# A nanobody against type III pantothenate kinase, mutation by mutation

Type III pantothenate kinase catalyzes the first step of coenzyme A synthesis in many bacteria. The target here was the enzyme from Piscirickettsiaceae, possibly one domain of it, and the binder was a nanobody, a single antibody domain that usually grips its target with three loops called CDRs. No one made or tested any of these binders: the structures and the effects on binding are all computed predictions.

Target sequence: MLIFFELGNSQLKAATILKGNYQFLGSVRHDAILSGEFIESFNLNEQNPTAVYVSSVAPSQLNAALTEVIQQHFKLYPTFLATQPSCCGIECGYEKFDQFGVDRWMAILGACSGSNKPTFIVDAGTALTVDAVIDKKHIGGFIVPGLGLMRDSLLKNTALSEQSLVLQSVQDGLLAKDTAGGVMGGTLYMLGSYLNSLLVDLELETGRKFDCIGTGGDFLSLKPVLDKPYNYVEDLTLRGMKEVIESL

Starting nanobody: QVQLQESGGGLVQAGGSLRLSCAASEHTSSFAAMGWFRQAPGKEREFVAAISRPLDVTYYADSVKGRFTISRDNAKRTQYLQMSSLKPEDTAVYYCAALSYFKQVNKPENYDYWGQGTQVTVSS

Structure prediction before any mutation:
Amino acid sequence: MLIFFELGNSQLKAATILKGNYQFLGSVRHDAILSGEFIESFNLNEQNPTAVYVSSVAPSQLNAALTEVIQQHFKLYPTFLATQPSCCGIECGYEKFDQFGVDRWMAILGACSGSNKPTFIVDAGTALTVDAVIDKKHIGGFIVPGLGLMRDSLLKNTALSEQSLVLQSVQDGLLAKDTAGGVMGGTLYMLGSYLNSLLVDLELETGRKFDCIGTGGDFLSLKPVLDKPYNYVEDLTLRGMKEVIESL
Amino acid sequence: QVQLQESGGGLVQAGGSLRLSCAASEHTSSFAAMGWFRQAPGKEREFVAAISRPLDVTYYADSVKGRFTISRDNAKRTQYLQMSSLKPEDTAVYYCAALSYFKQVNKPENYDYWGQGTQVTVSS
Repeated sequence: MLIFFELGNSQLKAATILKGNYQFLGSVRHDAILSGEFIESFNLNEQNPTAVYVSSVAPSQLNAALTEVIQQHFKLYPTFLATQPSCCGIECGYEKFDQFGVDRWMAILGACSGSNKPTFIVDAGTALTVDAVIDKKHIGGFIVPGLGLMRDSLLKNTALSEQSLVLQSVQDGLLAKDTAGGVMGGTLYMLGSYLNSLLVDLELETGRKFDCIGTGGDFLSLKPVLDKPYNYVEDLTLRGMKEVIESL
Repeated sequence: QVQLQESGGGLVQAGGSLRLSCAASEHTSSFAAMGWFRQAPGKEREFVAAISRPLDVTYYADSVKGRFTISRDNAKRTQYLQMSSLKPEDTAVYYCAALSYFKQVNKPENYDYWGQGTQVTVSS
């Protein structure tokens, strides 16, 4: 059995490979890491893995805590994955590949395995990231604040309160007539229009049509304001980690 | 190509401290982790500690946890093993090693490059 952990900014996700069968185990919040409760939450108490792999964008304290629990429970040293200049026939498009986020790299590998179609990849997490792949080459991407981060910025840097983000009425037009609708609708409209326009512009620039893949905790909130159909893959980064390990 | 050179070994009394250094002569872009191993007379080479890149995740054998600290200085291409509360059982030749691939850090066979070793002797 192999165990895969993806340690994001707010959640830990897990998957296993047992006798060649991949299984997504779901997610837990970060507080389950410090307590070691994630082992029980994922039903891993009675498991005996031969290796554990981790992809992390979390602070060093959480990485150390995760490592300690894995070492104590499984008597294994987890292997932390990093961004590569290439893997699985795909080239990283950053000039300095080691500056490209491992979460974005794993998402590219998960999205583009088994397909030669141009692919537009959106991860709606704490940051919202966009990456595009054509002919097995990552051609670049963008990073912007995600929905939560934009809304938190308004709470921290203006006179708004959390109570003012509670919806008071149903919206009967494009523009909101209360503060909650203004913040919630405005942030969705901003990211939706951004993604829709970016995809149009990218298709015009390249002359190619893109398959669209979405992941991240906020993606389903964005989906109604997107013009194109997206394939939602909750475990996209874990699938990318599987591709890395199978390529070794 | 990659050459590793240990320094800082020597003789110390039990309860004392030493700091080992490992300097890399060349750069490798595929460098996944740096590790320390030790070998006592008549015993197999055993894992001591490792540090992975880029996140500097640290790993320790149970026998040294809480007493030893691994760190690195990227600008100097050097890693350090700070050894404290030394015991006679820590007496060994200490080897620095580099791992180029995503493999388990505690297995000597996974490491591609090795230093020549430095002797640490802990007297009672």

Residues are numbered sequentially along each chain, not by an antibody scheme.

The modelled site on the target combined a greasy run, Phe80, Leu81 and Ala82, with the neighboring Tyr77 and Pro78 and a more polar helix carrying Asn63, Thr67 and Glu68. In the starting design, the binder's Phe102 in CDR3 lay against Leu81, Ala82, Gln84 and Val244. From CDR2, Tyr59 covered Thr67, Tyr77 and Pro78, and its side chain hydrogen-bonded to the backbone of Pro78. Val57 met Phe80, and Leu55 met Ser56. In the framework, Phe47 rested on Tyr77 and Lys65 formed a salt bridge with Glu68.

Each design below changed two residues of the running best, the best design so far.

## CDR3 against Leu81 and Tyr77

The first design carried F102L and N106T. Phe102 filled the greasy patch around Leu81 and Val244, while Asn106, also in CDR3, lay against Tyr77. Against the running best, the pair was predicted to leave the binder a far poorer one, so the start was kept. The model could not settle on a reliable placement for the variant. Leucine is greasy but has no aromatic ring, which may have cost contact at 102, though N106T could equally be to blame.

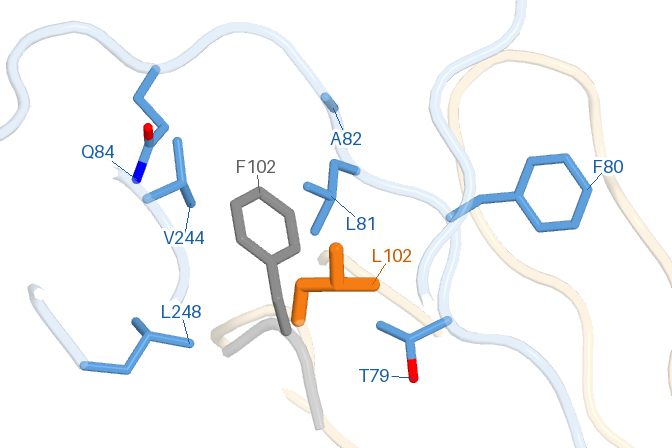
F102L, with the old side chain in gray, the new one in orange and target residues including Leu81, Ala82, Gln84 and Val244 in blue, laid onto the earlier design's pose. Only one of the repeated predictions is pictured each time, with dashes for its possible hydrogen bonds; a bond that most other predictions lack is treated as absent in the text.

The next design paired N106Y with K107V. Asn106 still touched Tyr77, and its neighbor Lys107 had no steady contact with the target. The interaction between the target and this variant was predicted to suffer badly, and the start remained the running best. Again no dependable placement emerged. Tyrosine is much bulkier than asparagine and may have crowded Tyr77, but the two mutations were not separated.

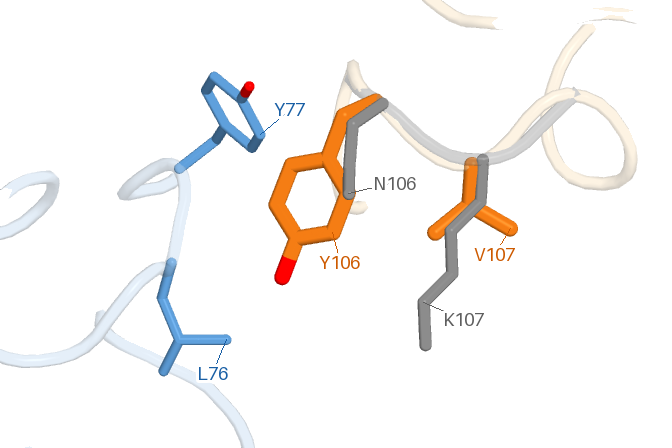
N106Y and K107V near the target's Leu76 and Tyr77, laid onto the earlier design's pose.

Y59T and N106M came next. Tyr59 supplied both a broad ring and a hydrogen bond at Pro78, and Asn106 its contact with Tyr77. For this variant, the interface with the target was predicted to bind far worse, and it was set aside. The binding mode was left unresolved. Threonine keeps a hydroxyl but loses the ring, a plausible part of the cost.

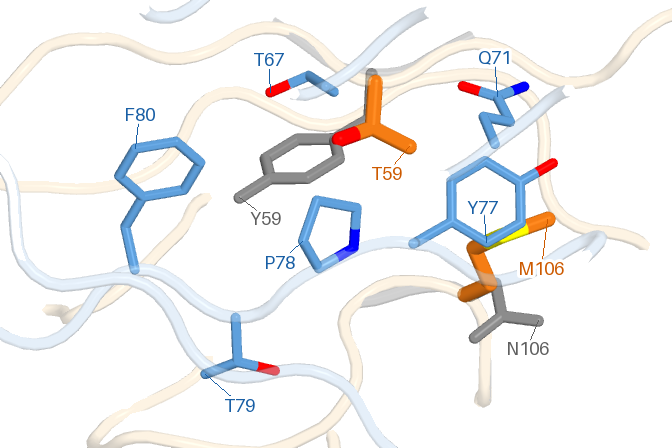
Y59T and N106M near the target's Thr67, Tyr77 and Pro78, laid onto the earlier design's pose.

## CDR2 near Phe80 and Asn63

A change was then made to the binder in two loops: V57Y and Q104S. Val57 touched Phe80 from CDR2, while the side chain of Gln104 in CDR3 hydrogen-bonded to the backbone of Thr50. The predicted outcome for binding was a steep decline, and the start stayed in place. The model gave no trustworthy arrangement of the new side chains. Tyrosine is far larger than valine and may not have fitted beside Phe80, though Q104S clouds the reading.

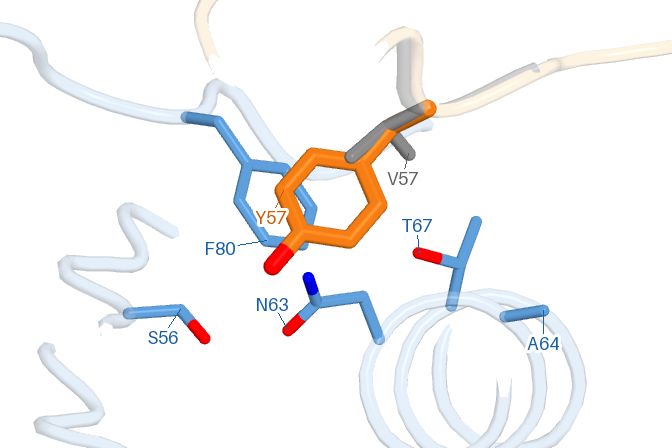
V57Y near the target's Ser56, Asn63, Thr67 and Phe80, laid onto the earlier design's pose.

L55F was tried alongside the same Q104S. Leu55, in CDR2, lay against Ser56, and Gln104 held its hydrogen bond to Thr50. It seemed from the predictions that this pair, when placed in the running best, was strongly unfavorable to binding. The start was kept, and the variant's contacts could not be read with confidence. A large aromatic ring beside the small, polar Ser56 may have been a poor match, but Q104S could also have contributed.

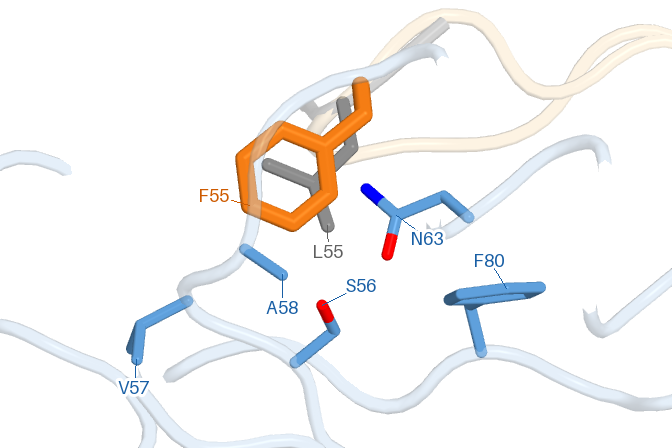
L55F near the target's Ser56, Val57, Asn63 and Phe80.

Position 55 changed again with L55G, this time joined by K103Q. Leu55 had its contact with Ser56; Lys103, in CDR3, only grazed Thr79. The variant, modelled in complex with the target, was seemingly a stronger binder, and it became the running best. Gly55 now made a hydrogen bond from its own backbone to Asn63, Pro54 settled against Phe80 and Leu81, and Val57 added contact with Asn63. Gln103 touched Thr79 as lightly as the lysine had. Removing the side chain at 55 probably let the loop come closer, although K103Q was not tested apart.

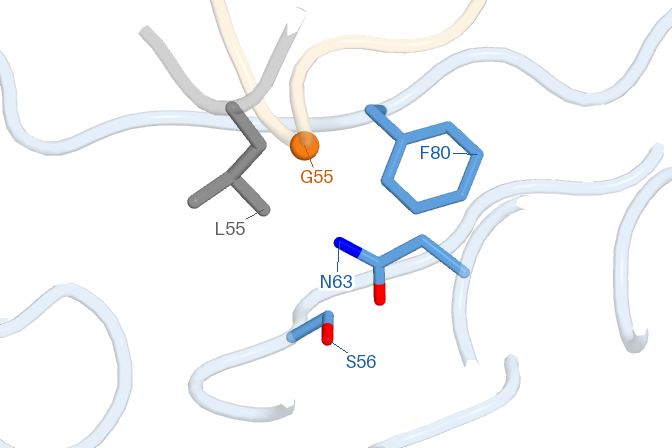
L55G near the target's Ser56, Asn63 and Phe80.

## CDR3 near Thr50 and Thr79

Y101V and Q104P followed, both in CDR3. Tyr101 had no steady contact, and Gln104 still bonded to the backbone of Thr50. Against the running best, the pair was predicted to leave a far poorer binder, so the L55G, K103Q design was retained. Val101 brushed Leu248 and Pro104 brushed Thr79, while Tyr60 lost a backbone hydrogen bond to Tyr77. Proline's side chain cannot form the hydrogen bond that glutamine made, but whether that loss drove the result was unclear.

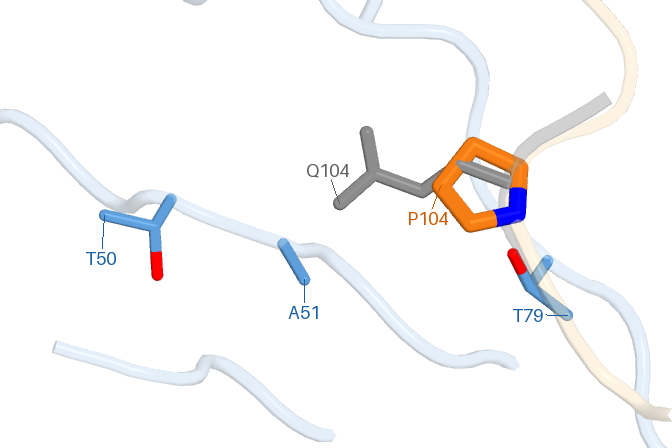
Q104P near the target's Thr50, Ala51 and Thr79.

F102T was then combined with Q104S. Phe102 still covered Leu81, Ala82 and Gln84, and Gln104 reached Thr50. The interaction between the target and this variant was predicted to suffer greatly, and the running best did not change. No reliable contacts could be assigned. Threonine is small and partly polar, so it probably served the greasy patch poorly, with Q104S as a second suspect.

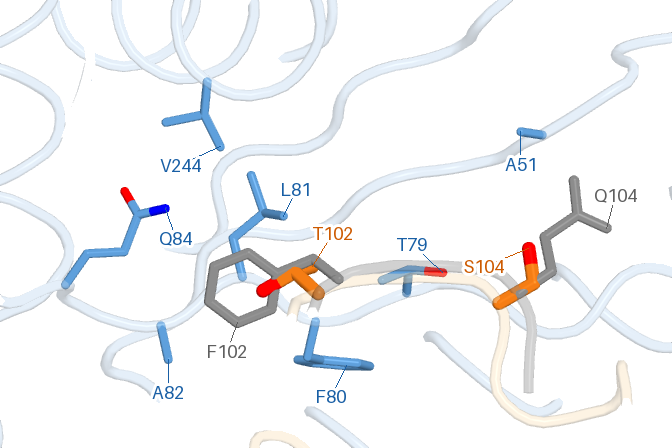
F102T and Q104S near the target's Thr79, Leu81, Ala82, Gln84 and Val244.

## Gly55, Pro54 and Tyr59

Next came G55T and Y59W in CDR2. Gly55 held its backbone hydrogen bond to Asn63, and Tyr59 its place over Tyr77 and Pro78. For this variant, the interface was predicted to bind far worse, and it was dropped. The modelled complex was too uncertain to interpret. Tryptophan keeps an aromatic face but is larger and lacks tyrosine's hydroxyl; threonine restores a side chain at 55. Either could have hurt.

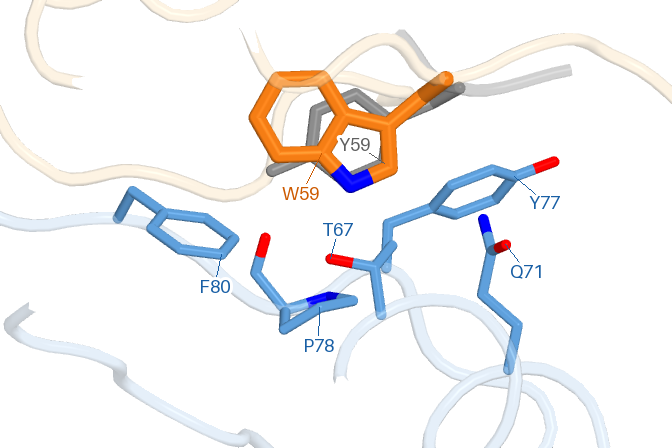
Y59W near the target's Thr67, Tyr77, Pro78 and Phe80.

G55W went in together with Y101R. Gly55 had the bond to Asn63, and Tyr101 still lacked a steady contact. The predicted outcome for binding was a severe decline, leaving the running best as it was. Here the contacts were visible: Trp55 packed on Ser56 and Val57 and hydrogen-bonded to the backbone of Ser56, while Ser29 and Arg53 picked up contacts with Asp98 and Thr83. In exchange, Pro54 lost Phe80 and Leu81, and Val57 lost Asn63. The bulk of tryptophan likely displaced the loop, though Y101R may have added to the harm.

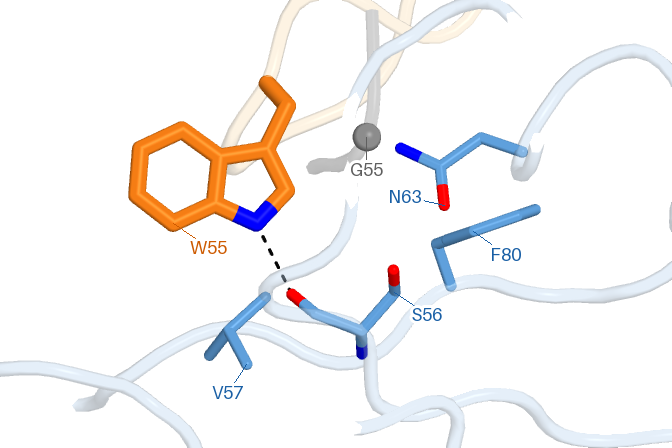
G55W near the target's Ser56, Val57, Asn63 and Phe80.

P54A and G55V were neighbors in CDR2. Pro54 lay against Phe80, Leu81 and Ala82, and Gly55 bonded to Asn63. It seemed from the modelling that this pair, placed in the running best, was unfavorable to binding, and it was not carried forward. Ala54 kept Phe80 and Ala82 but not Leu81, and Val55 touched Phe80 in place of the bond to Asn63. Alanine's smaller surface and the lost hydrogen bond are both reasonable explanations.

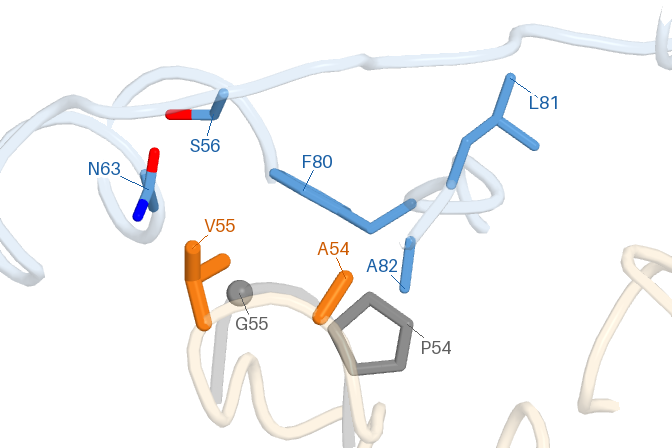
P54A and G55V near the target's Asn63, Phe80, Leu81 and Ala82.

P54I and Y59R came next. Pro54 covered the greasy run, and Tyr59 packed and hydrogen-bonded around Pro78. The variant, modelled in complex with the target, was seemingly a much weaker binder, so the running best held. Its placement remained unresolved. Arginine brings positive charge and no aromatic ring, a likely handicap against Tyr77 and Pro78, but P54I was changed at the same time.

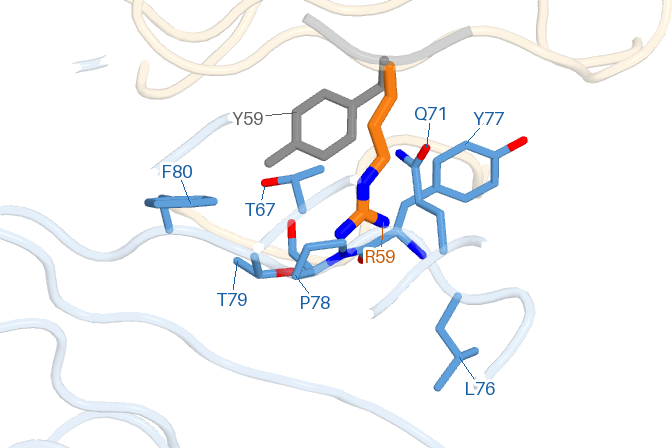
Y59R near the target's Thr67, Tyr77, Pro78 and Phe80, laid onto the earlier design's pose.

## Position 104 again, with CDR1

A32N was paired with Q104P, a mutation seen earlier beside Y101V. Ala32, in CDR1, had no steady contact; Gln104 had its bond to the backbone of Thr50. Against the running best, the pair was predicted to leave a better binder, and it became the new running best. Asn32 still made no steady contact, and Pro104 only skimmed Thr79, so the contacts do not explain the gain. The hydrogen bond to Thr50 was evidently not essential in the model. Either Y101V did the earlier damage, or A32N offset a cost of Q104P.

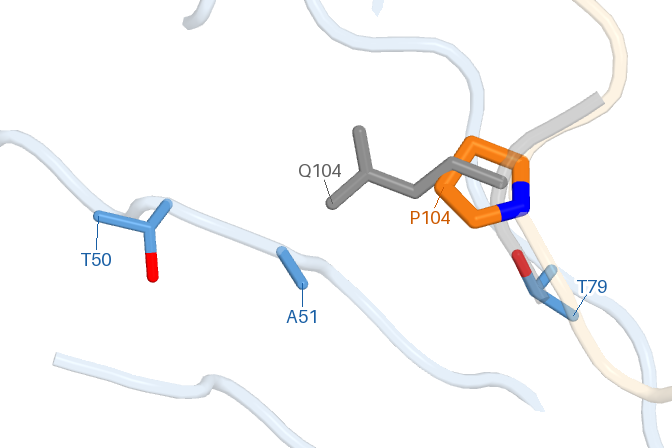
Q104P near the target's Thr50, Ala51 and Thr79.

## Both loops around Phe80 and Leu81

V57T and F102N altered both loops. Val57 touched Asn63, Thr67 and Phe80; Phe102 covered Leu81, Ala82, Gln84 and Val244. The interaction between the target and this variant was predicted to suffer heavily, and the running best stood. The model offered no clear replacement contacts. Both changes put polar groups where greasy ones had been, which probably suited Phe80 and Leu81 poorly.

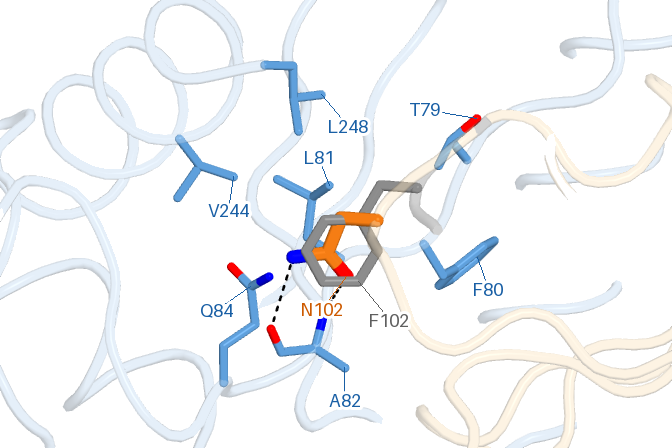
F102N near the target's Phe80, Leu81, Ala82, Gln84 and Val244.

P54A returned, now with Y59H. Pro54 and Tyr59 had the same contacts as before. For this variant, the interface was predicted to bind far worse, and it was discarded. Its binding mode was not resolved. Histidine is aromatic but smaller than tyrosine and has no hydroxyl, so it may have replaced only part of what was lost.

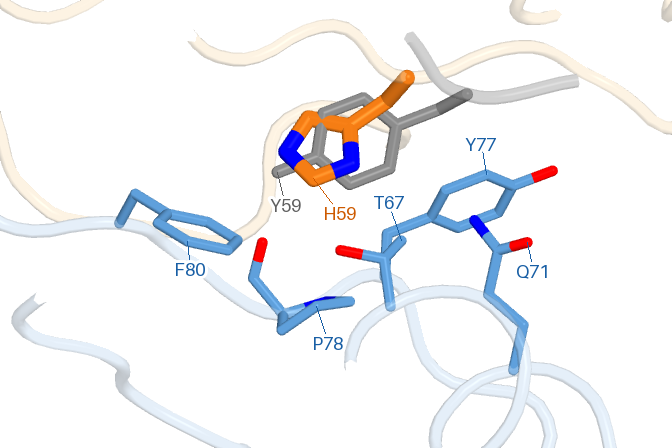
Y59H near the target's Thr67, Tyr77, Pro78 and Phe80.

## The lightly touching positions

L99R and Q103K both added positive charge to CDR3, the second restoring the original lysine. Leu99 had no steady contact, and Gln103 barely met Thr79. The predicted outcome for binding was a sharp decline, and the running best was kept. With so little contact beforehand and no dependable model afterward, the cause is unknown.

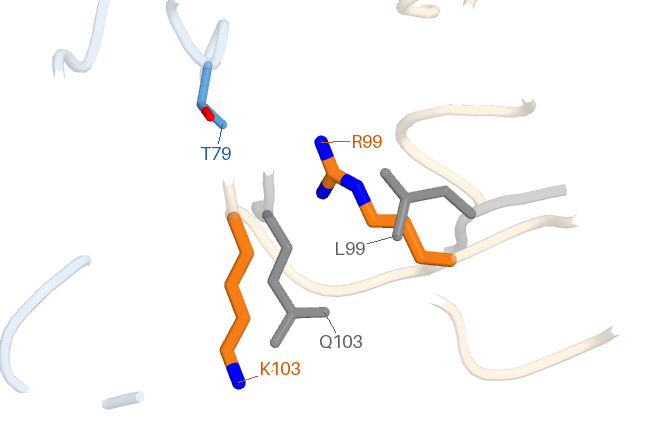
Q103K and L99R near the target's Thr79.

R53W and K107V were the next pair. Arg53, in CDR2, just reached Ala82, and Lys107, in CDR3, had no steady contact. It seemed from the predictions that this pair, when placed in the running best, was favorable to binding, and it was carried forward. Neither Trp53 nor Val107 made a steady contact, so the gain cannot be read from the interface. Both mutations removed positive charge, which may have helped.

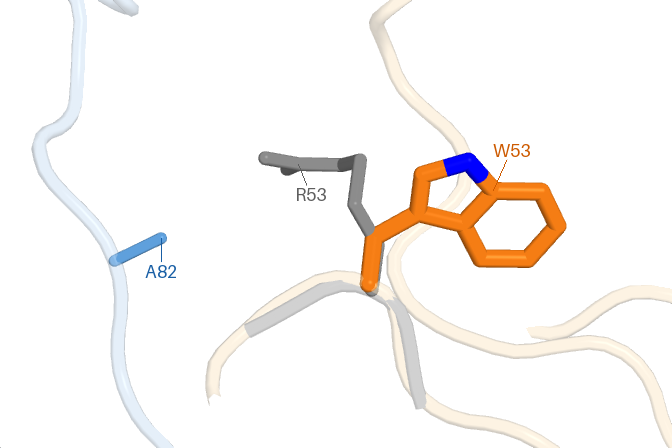
R53W near the target's Ala82.

That last design was the overall best, and it was predicted to bind far better than the start. Its model was confident, with Val105 and Asn106 both against Tyr77.

Final nanobody: QVQLQESGGGLVQAGGSLRLSCAASEHTSSFNAMGWFRQAPGKEREFVAAISWPGDVTYYADSVKGRFTISRDNAKRTQYLQMSSLKPEDTAVYYCAALSYFQPVNVPENYDYWGQGTQVTVSS

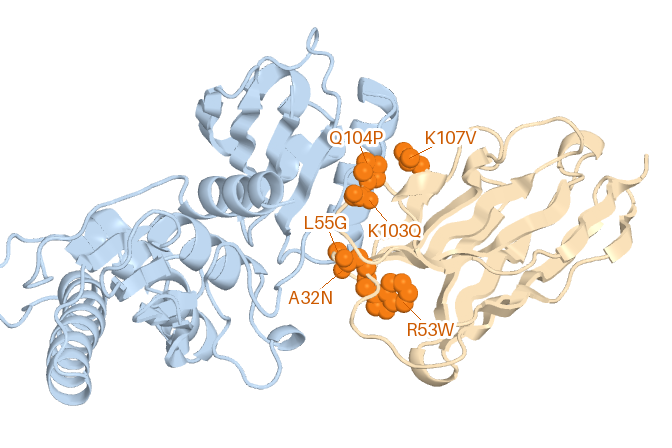
The whole final complex, with the target in pale blue, the binder in pale orange and the side chains that differ from the start as orange spheres.

## What this target wants from a binder

The predictions favor a large aromatic side chain at 102 to cover Leu81, Ala82, Gln84 and Val244. Leucine, threonine and asparagine all appeared in much weaker designs, though always with a second mutation. They also favor tyrosine at 59, which offers Tyr77 and Pro78 a ring and a hydroxyl together; threonine, tryptophan, arginine and histidine all fared badly, again never alone.

In CDR2, glycine at 55 looks best, bonding to Asn63 through its backbone. Every design that put a larger residue there did worse than its running best. Proline at 54 and valine at 57 suit the greasy surface near Phe80, and the replacements tried, whether bigger, smaller or more polar, came with losses. Asn106 is also worth keeping beside Tyr77, though the reason is less clear. Phe47 on Tyr77 and Lys65 with Glu68 were never varied, so their contacts are a reason for caution, not proof of need.

Position 104 depends on its company: proline appeared in both a poor design and a better one, while serine appeared only in poor ones. At the lightly touching positions, the predictions lean toward glutamine at 103, tryptophan at 53 and valine at 107, but these were tested only in pairs. The pattern to avoid is bulk at 55, lost aromatic surface at 59 or 102, and polar substitutions facing Phe80 and Leu81.